The starting design was a 116-residue nanobody directed at a bacterial transcriptional activator domain-containing protein from Anaerolineae. All structures and binding outcomes described here came from computation, not from experiment.

Target sequence: MAEDRYTDWVIEMRREIASDFCDLLTLLADVYAALGQYPQAIDAGETALRKDPLLESVYRRLMRYHYCQGEKGQALRVYRDCLKLFEELFGESPTLATRELHQAIAGDQPVDCLAKE

Starting nanobody sequence: QVQLVESGGGLVQPRGSLRLSCAASGFTLDSSFMSWYRQAPGKEREMVSTILWGRGITNYSDSVKGRFTISRDNAKNTVYLHMNSLKPEDTAVYYCNAFWLGLDPWGQGTQVTVSS

Here is the predicted structure of the unmutated complex.
Amino acid sequence: MAEDRYTDWVIEMRREIASDFCDLLTLLADVYAALGQYPQAIDAGETALRKDPLLESVYRRLMRYHYCQGEKGQALRVYRDCLKLFEELFGESPTLATRELHQAIAGDQPVDCLAKE
Amino acid sequence: QVQLVESGGGLVQPRGSLRLSCAASGFTLDSSFMSWYRQAPGKEREMVSTILWGRGITNYSDSVKGRFTISRDNAKNTVYLHMNSLKPEDTAVYYCNAFWLGLDPWGQGTQVTVSS
């Protein structure tokens, strides 16, 4: 990809395409989760985060997918990744929604495996 | 295999400058973020600076803001920490960390000593 680094409109177009791609991957993850295909849902969500690691709602999706397939440790790791990212880049904690989901998982509480984020 | 190798540390005079390098292998930096941490004797490891490759977002701890600059060279898969106006309190082992889903590699560290 020999992108024109100094052309502002090319930079903005790349951002828009990446955003649309992440939206599509997020929808795909939701569809896979609704079908009970958690490994595929996780792969879609991780692909979205490789393009844009700031998608906090995708971290919450991944936390749910791992937990709902019995992988509590992986769900907690996803939260730690989210926490590290937002603390290091912004000096901020994740949102209340993410923190509440973490608390529910850490306390072995049931979560809605198909909750829309 | 994912690896990070720091280099560029050394002994420097106060108000001097130094450039640290962190060469990454085994993963693509386009979708990662990388951080510099430091640990002074008897202190906890602390974040110094971070950069998010794909978005060009950077952050700095208050103690280094305005003096240090983090940058990247995609062709060399390398992150730099440009340190200016160095002070004795910057003396520490500096570590590079890359952060990716399921991966959290660290380098072995490079010593920076600012003489007093």

Residues are numbered sequentially along each chain, rather than by an antibody convention. The nanobody sat on a largely helical surface of the target. Its Ser35, Tyr37 and Thr50 hydrogen-bonded to target Glu88, whose backbone also bonded to Asn59, while Phe33 rested against target Lys84, Leu85 and Glu88. In CDR2, Leu52 covered target Pro53, Leu54 and Leu89, and Arg55 formed a salt bridge with target Asp52.

In CDR3, Asn97, Phe99 and Asp104 gathered around target Lys84, and Trp100 and Leu101 reached target Glu46, Leu49 and Arg50. Ser31 of CDR1 also met that arginine. Each subsequent design mutated the incumbent, meaning the best design so far, and was compared with it.

## Design 1: positions 57 and 102

Ile57→Pro and Gly102→Leu together caused a large fall in predicted affinity. Ile57 had only grazed target Leu54 and Leu89, and Gly102 had lain at the edge of target Arg77 and Asp81. The mutant could not be placed reliably, so its contacts were unknown. Proline restricts the backbone and leucine adds bulk where there was none, and either could have disturbed a loop.

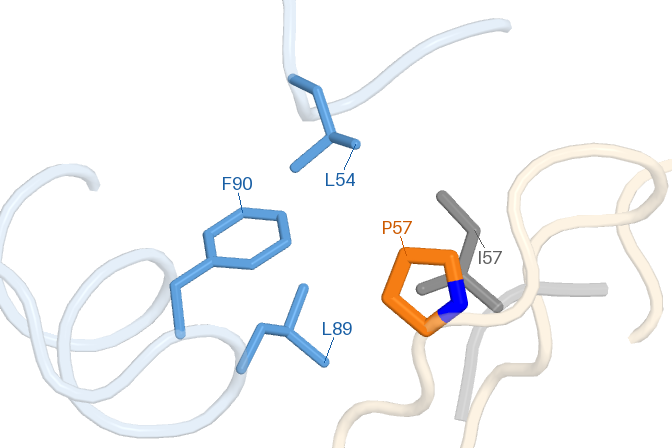
Ile57→Pro near target Leu54, Leu89 and Phe90, with the old side chain in gray, the new one in orange and target residues in blue. Each close-up shows one of several predicted models, with close polar atoms joined by dashes; the description keeps to bonds found in a majority of the models.

## Design 2: position 102

With Gly102→Ile alone, predicted affinity fell sharply. The glycine's faint contact with target Arg77 and Asp81 gave way to a model with no dependable binding orientation. A branched hydrocarbon may have fitted poorly beside these charged residues, or prevented CDR3 from taking its original shape.

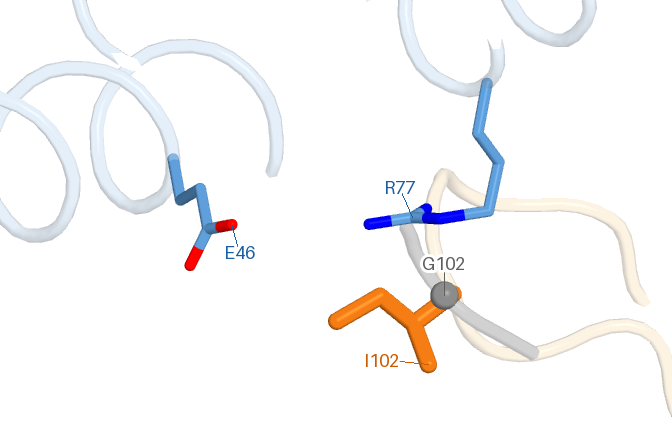
Gly102→Ile shown with target Glu46 and Arg77.

## Design 3: positions 33 and 59

The pair Phe33→Thr and Asn59→Thr lowered predicted affinity steeply. Phe33 had covered target Lys84, Leu85 and Glu88, while Asn59 had bonded to the Glu88 backbone and leaned on Leu89. Threonine offers less nonpolar surface than phenylalanine and less reach than asparagine, so both contacts may have suffered. The mutant's placement was too uncertain to confirm this.

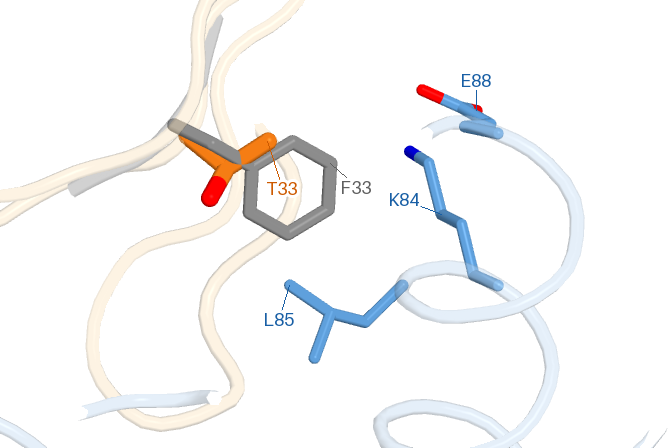
Phe33→Thr, with the variant laid onto the earlier design's pose, beside target Lys84, Leu85 and Glu88.

## Design 4: positions 31 and 57

Predicted affinity fell when Ser31→Trp was combined with Ile57→Tyr. Ser31 had lain against target Arg50 and hydrogen-bonded to its backbone, whereas Ile57 had made only marginal contact. Tryptophan lacks the serine hydroxyl, and both new rings need more room. No trustworthy model of the complex emerged, leaving the cause unresolved.

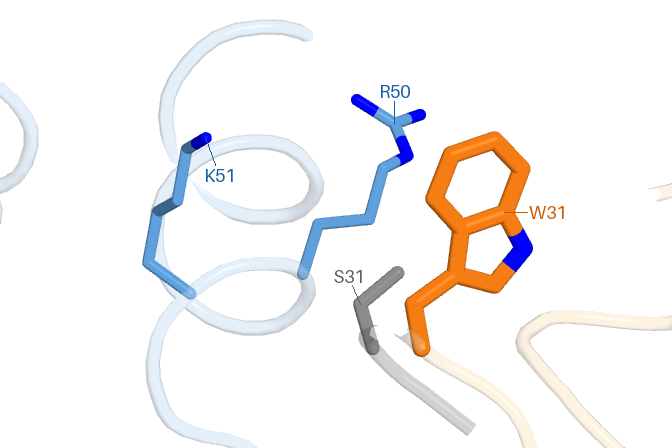
Ser31→Trp beside target Arg50 and Lys51.

## Design 5: positions 52 and 102

Leu52→Val with Gly102→His brought a marked fall in predicted affinity. Leu52 had fitted against the nonpolar patch of target Pro53, Leu54 and Leu89, which the shorter valine might not reach as well. Histidine, meanwhile, put a ring at the glycine position near target Arg77 and Asp81. The binding arrangement was again uncertain, and the starting design remained the incumbent.

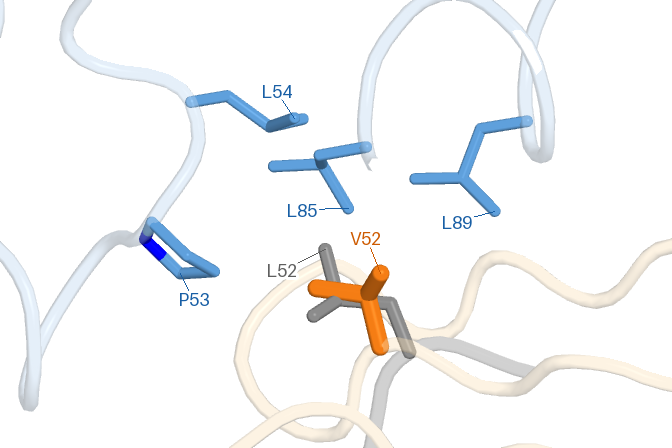
Leu52→Val among target Pro53, Leu54, Leu85 and Leu89.

## Design 6: position 100

After Trp100→Glu, predicted affinity fell. Tryptophan had lain across target Leu49 and Arg50, but glutamate kept only the arginine contact and formed no salt bridge with it. The nanobody's neighboring Phe99 also lost its contact with target Lys84. This suggested that nonpolar coverage mattered more here than a charge complementary to Arg50.

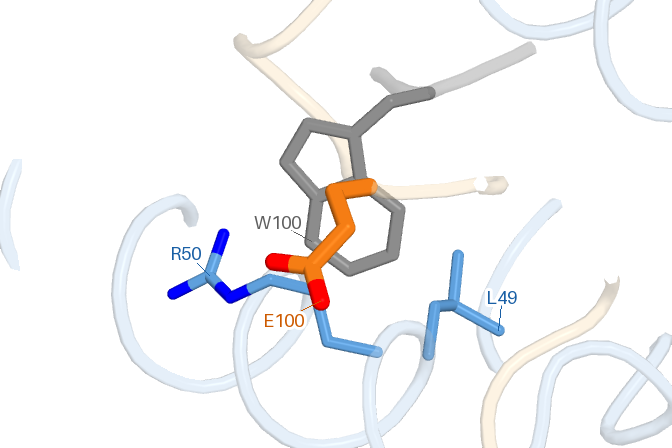
Trp100→Glu next to target Leu49 and Arg50.

## Design 7: position 55

Arg55→Lys left predicted affinity essentially unchanged. Lysine preserved the salt bridge to target Asp52 and also rested against that residue. Either long, positively charged side chain appeared able to serve the aspartate. With no clear gain, the incumbent kept Arg55.

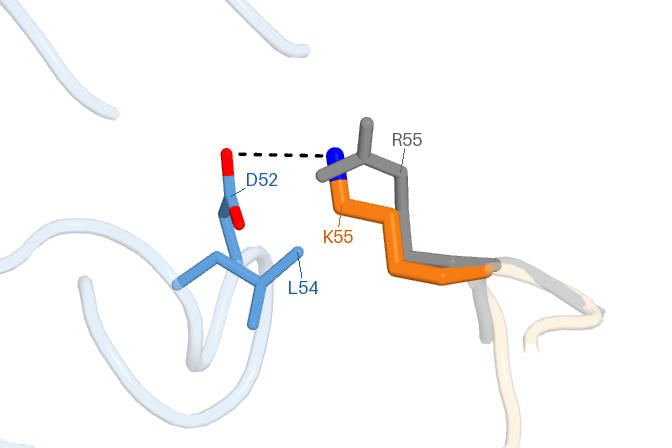
Arg55→Lys with target Asp52 and Leu54.

## Design 8: positions 99 and 102

Combining Phe99→Tyr and Gly102→Glu made predicted affinity fall. Tyr99 retained the ring's contacts with target Asp81 and Lys84 and added a hydrogen bond to Asp81. Glu102 lay against target Arg77 without forming a salt bridge. These added contacts did not explain the decline, although bringing a carboxylate near Asp81 may have carried a cost.

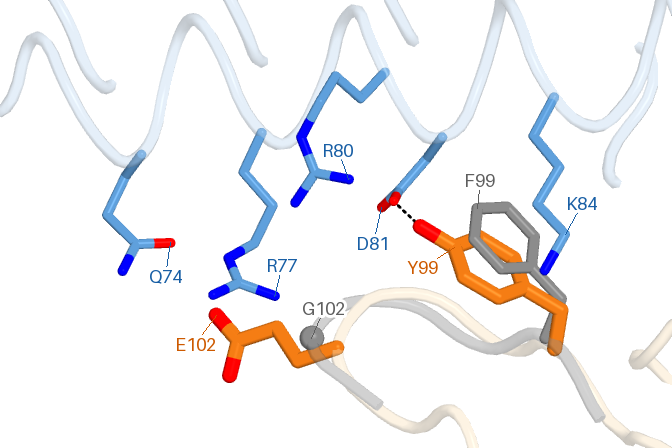
Phe99→Tyr and Gly102→Glu with target Gln74, Arg77, Arg80, Asp81 and Lys84.

## Design 9: positions 32 and 33

Predicted affinity rose with Ser32→Tyr and Phe33→Leu. Position 32 had no persistent target contact before or after. Leu33 kept the phenylalanine's contacts with target Lys84, Leu85 and Glu88 and extended them to Leu89. A flexible aliphatic side chain may have fitted the target's leucines better than a flat ring, but Tyr32 could also have helped indirectly by shaping CDR1. Both mutations passed into the new incumbent.

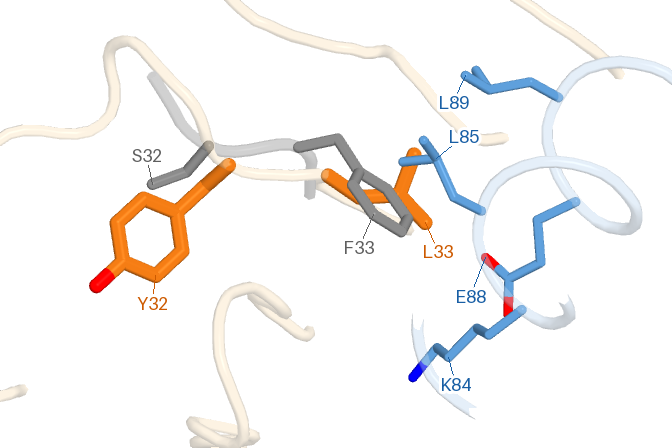
Phe33→Leu and Ser32→Tyr, shown with target Lys84, Leu85, Glu88 and Leu89.

## Design 10: positions 50 and 104

Thr50→Ser and Asp104→Arg produced a fall in predicted affinity. In the incumbent, Thr50 had nestled against target Glu88 and Leu89; serine exchanged this for a hydrogen bond to Glu88. Arg104 replaced the salt bridge to target Lys84 with a close approach of positive charges, a plausible penalty. New contacts from nanobody Met47 to target Glu88 and from Arg55 to target Leu54 did not compensate.

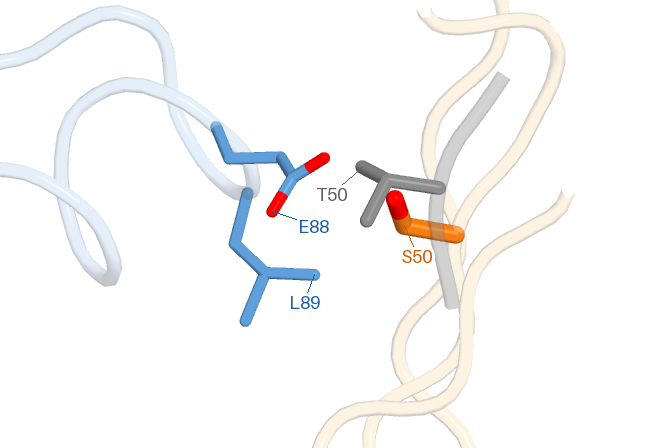
Thr50→Ser beside target Glu88 and Leu89.

## Design 11: position 57

The single mutation Ile57→Val reduced predicted affinity. Ile57 by now rested on target Phe90, and valine did too. Elsewhere, nanobody Thr50 lost contact with target Glu88, while Arg55 gained contact with target Leu54. The smaller side chain may have let CDR2 settle differently, but the contacts offered no clear explanation.

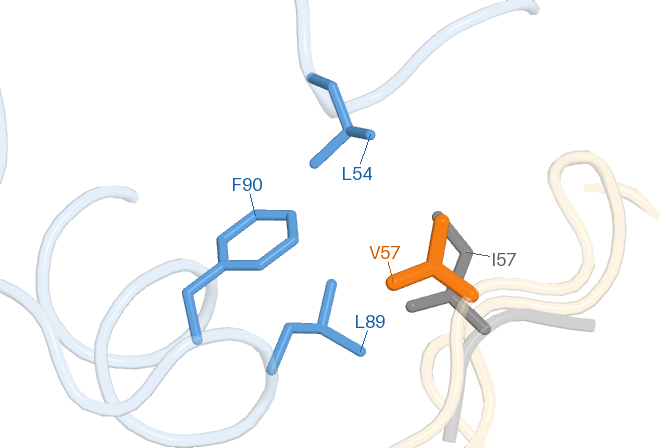
Ile57→Val near target Leu54, Leu89 and Phe90.

## Design 12: position 104

Asp104→Trp led to a fall in predicted affinity. The indole lay against target Lys84 but could not replace the aspartate's salt bridge. Taken with the arginine in design 10, this suggested that the lysine was better served by an opposite charge than by contact with a larger side chain.

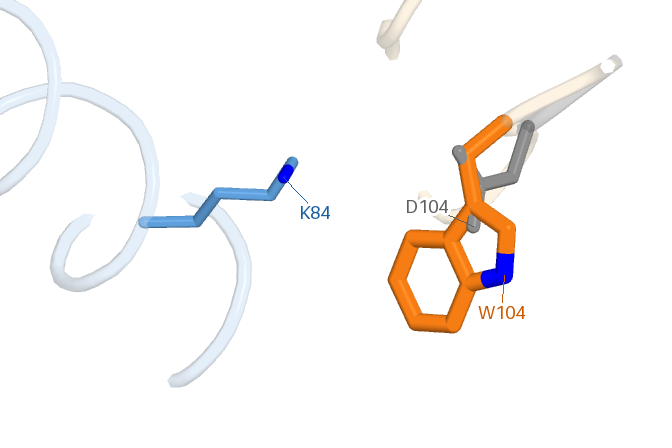
Asp104→Trp against target Lys84.

## Design 13: positions 53 and 102

With Trp53→Phe and Gly102→Ser, predicted affinity rose. Neither aromatic residue at position 53 engaged the target consistently. Where glycine had only brushed target Arg77 and Asp81, Ser102 hydrogen-bonded to Asp81 through both its side chain and its backbone. A small hydroxyl-bearing residue plausibly suited this charged spot, though its effect was not separated from that of Phe53.

The gain came even though nanobody Ser31 lost its bond to the target Arg50 backbone, Thr50 its contact with target Glu88, and Trp100 a contact with target Pro53. This design became the incumbent.

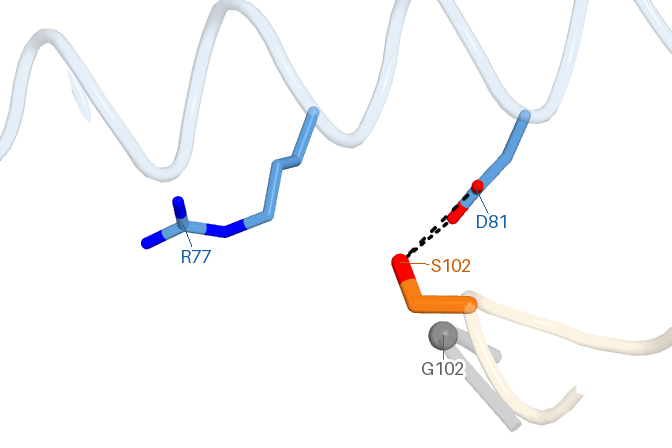
Gly102→Ser beside target Arg77 and Asp81.

## Design 14: positions 35 and 102

Ser35→Arg together with Ser102→Phe sent predicted affinity far down. Arg35 replaced a hydrogen bond to target Glu88 with a salt bridge, but also brought its charge close to target Lys84. Phe102 lay against target Arg77 and kept only the backbone bond to Asp81.

The nanobody also lost the Tyr37 bond to Glu88, the Thr50 contact with Leu89 and the Asp104 salt bridge to Lys84. The new salt bridge thus seemed to come at the expense of the surrounding network.

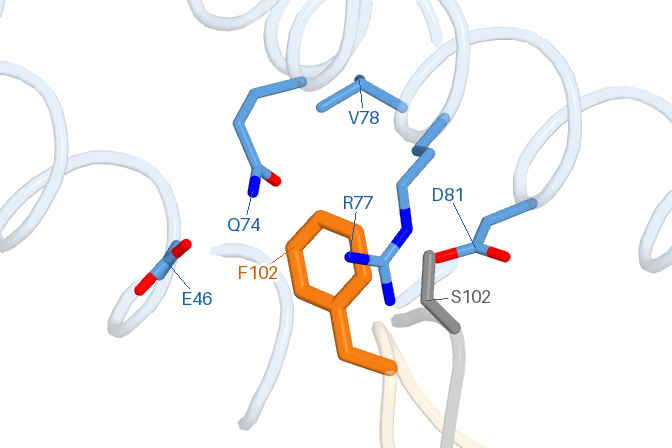
Ser102→Phe with target Glu46, Gln74, Arg77, Val78 and Asp81.

## Design 15: positions 35 and 102

Predicted affinity fell on introducing Ser35→Pro and Ser102→Thr. Proline, lacking a hydroxyl, only skimmed target Glu88. Threonine had a hydroxyl yet lost the hydrogen bonds to target Asp81, perhaps because its branching altered the fit. The Asp104 salt bridge to target Lys84 also disappeared, although nanobody Asn97 bonded to that lysine and Thr50 regained contact with Glu88. The loss could not be assigned to either mutation alone.

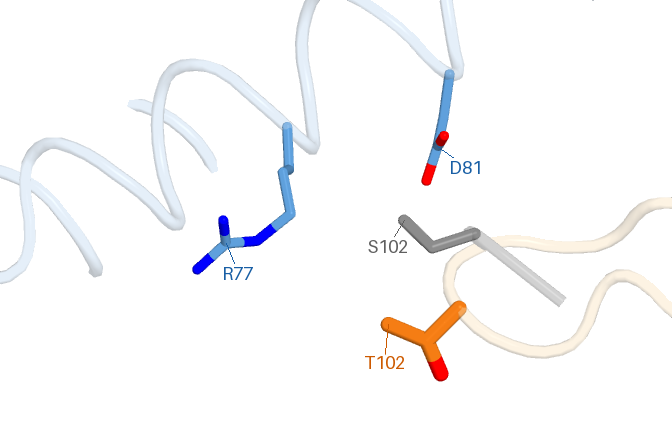
Ser102→Thr near target Arg77 and Asp81.

## Design 16: position 100

Trp100→Phe raised predicted affinity. The smaller ring preserved the contacts with target Leu49 and Arg50, the first of which glutamate had lost. Nanobody Ser31 recovered its bond to the Arg50 backbone, and Ser102 gained a hydrogen bond to target Arg77. Phenylalanine may have supplied enough nonpolar surface while letting nearby residues sit more favorably. It was retained in the new incumbent.

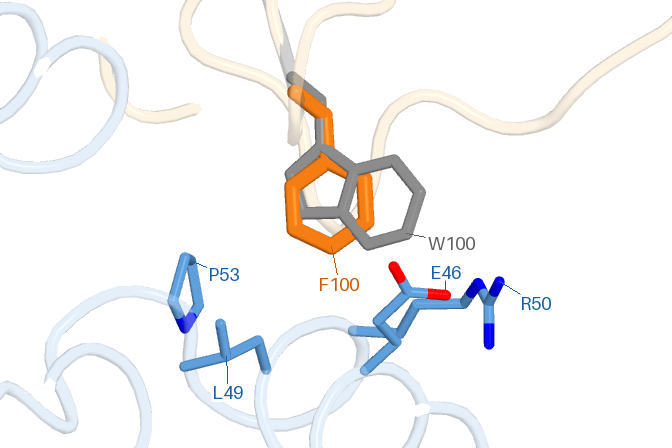
Trp100→Phe with target Glu46, Leu49, Arg50 and Pro53.

## Design 17: position 35

Ser35→Tyr resulted in a steep fall in predicted affinity. The serine had only slight contact with target Glu88 in this incumbent, whereas tyrosine pressed against both Lys84 and Glu88. Nanobody Leu33 and Tyr37 lost their interactions with Glu88, and Ile57 lost contact with target Leu89. As with arginine, a large residue here appeared to displace its neighbors.

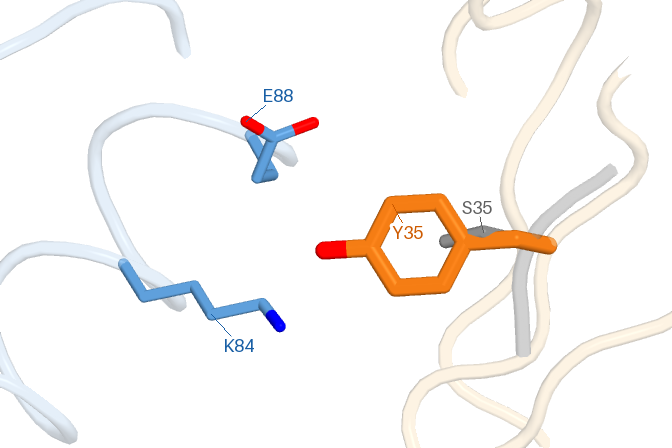
Ser35→Tyr beside target Lys84 and Glu88.

## The final design

Design 16 was the best overall, with a confidently modelled interface and predicted affinity far above that of the start. It carried Ser32→Tyr, Phe33→Leu, Trp53→Phe, Trp100→Phe and Gly102→Ser.

Final nanobody sequence: QVQLVESGGGLVQPRGSLRLSCAASGFTLDSYLMSWYRQAPGKEREMVSTILFGRGITNYSDSVKGRFTISRDNAKNTVYLHMNSLKPEDTAVYYCNAFFLSLDPWGQGTQVTVSS

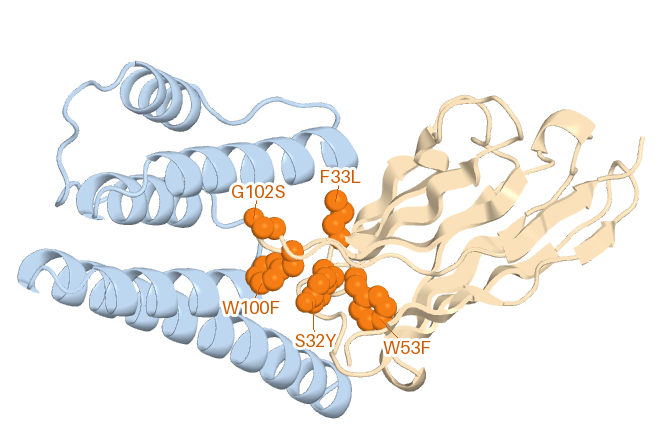
The whole final complex, with the target in pale blue, the nanobody in pale orange and side chains that differ from the start as orange spheres.

## What the target wants from a binder

The predictions favored nonpolar side chains of well-matched size over the target's hydrophobic patches. Nanobody Leu33, Leu52 and Ile57 converged on target Leu89 and its neighbors, and even shortening Ile57 to valine was unfavorable. Over target Leu49 and Arg50, position 100 did best with phenylalanine, ahead of tryptophan, while glutamate was disfavored. Phe99 and Leu101 completed the CDR3 packing.

Charged target residues were best met by specific partners: aspartate at nanobody position 104 for Lys84, arginine or lysine at 55 for Asp52, and a small, polar serine at 102 for Arg77 and Asp81. The best design also kept hydrogen bonds from Tyr37 and Asn59 to target Glu88, and from Ser31 to the target Arg50 backbone.

The predictions argued against bulk or proline at position 35, anything larger than serine at 102, and loss of the negative charge at 104, although several of these mutations were tested only in pairs. Extra contacts were not enough in themselves, and the models favored side chains that fitted without disrupting the network around target Lys84 and Glu88.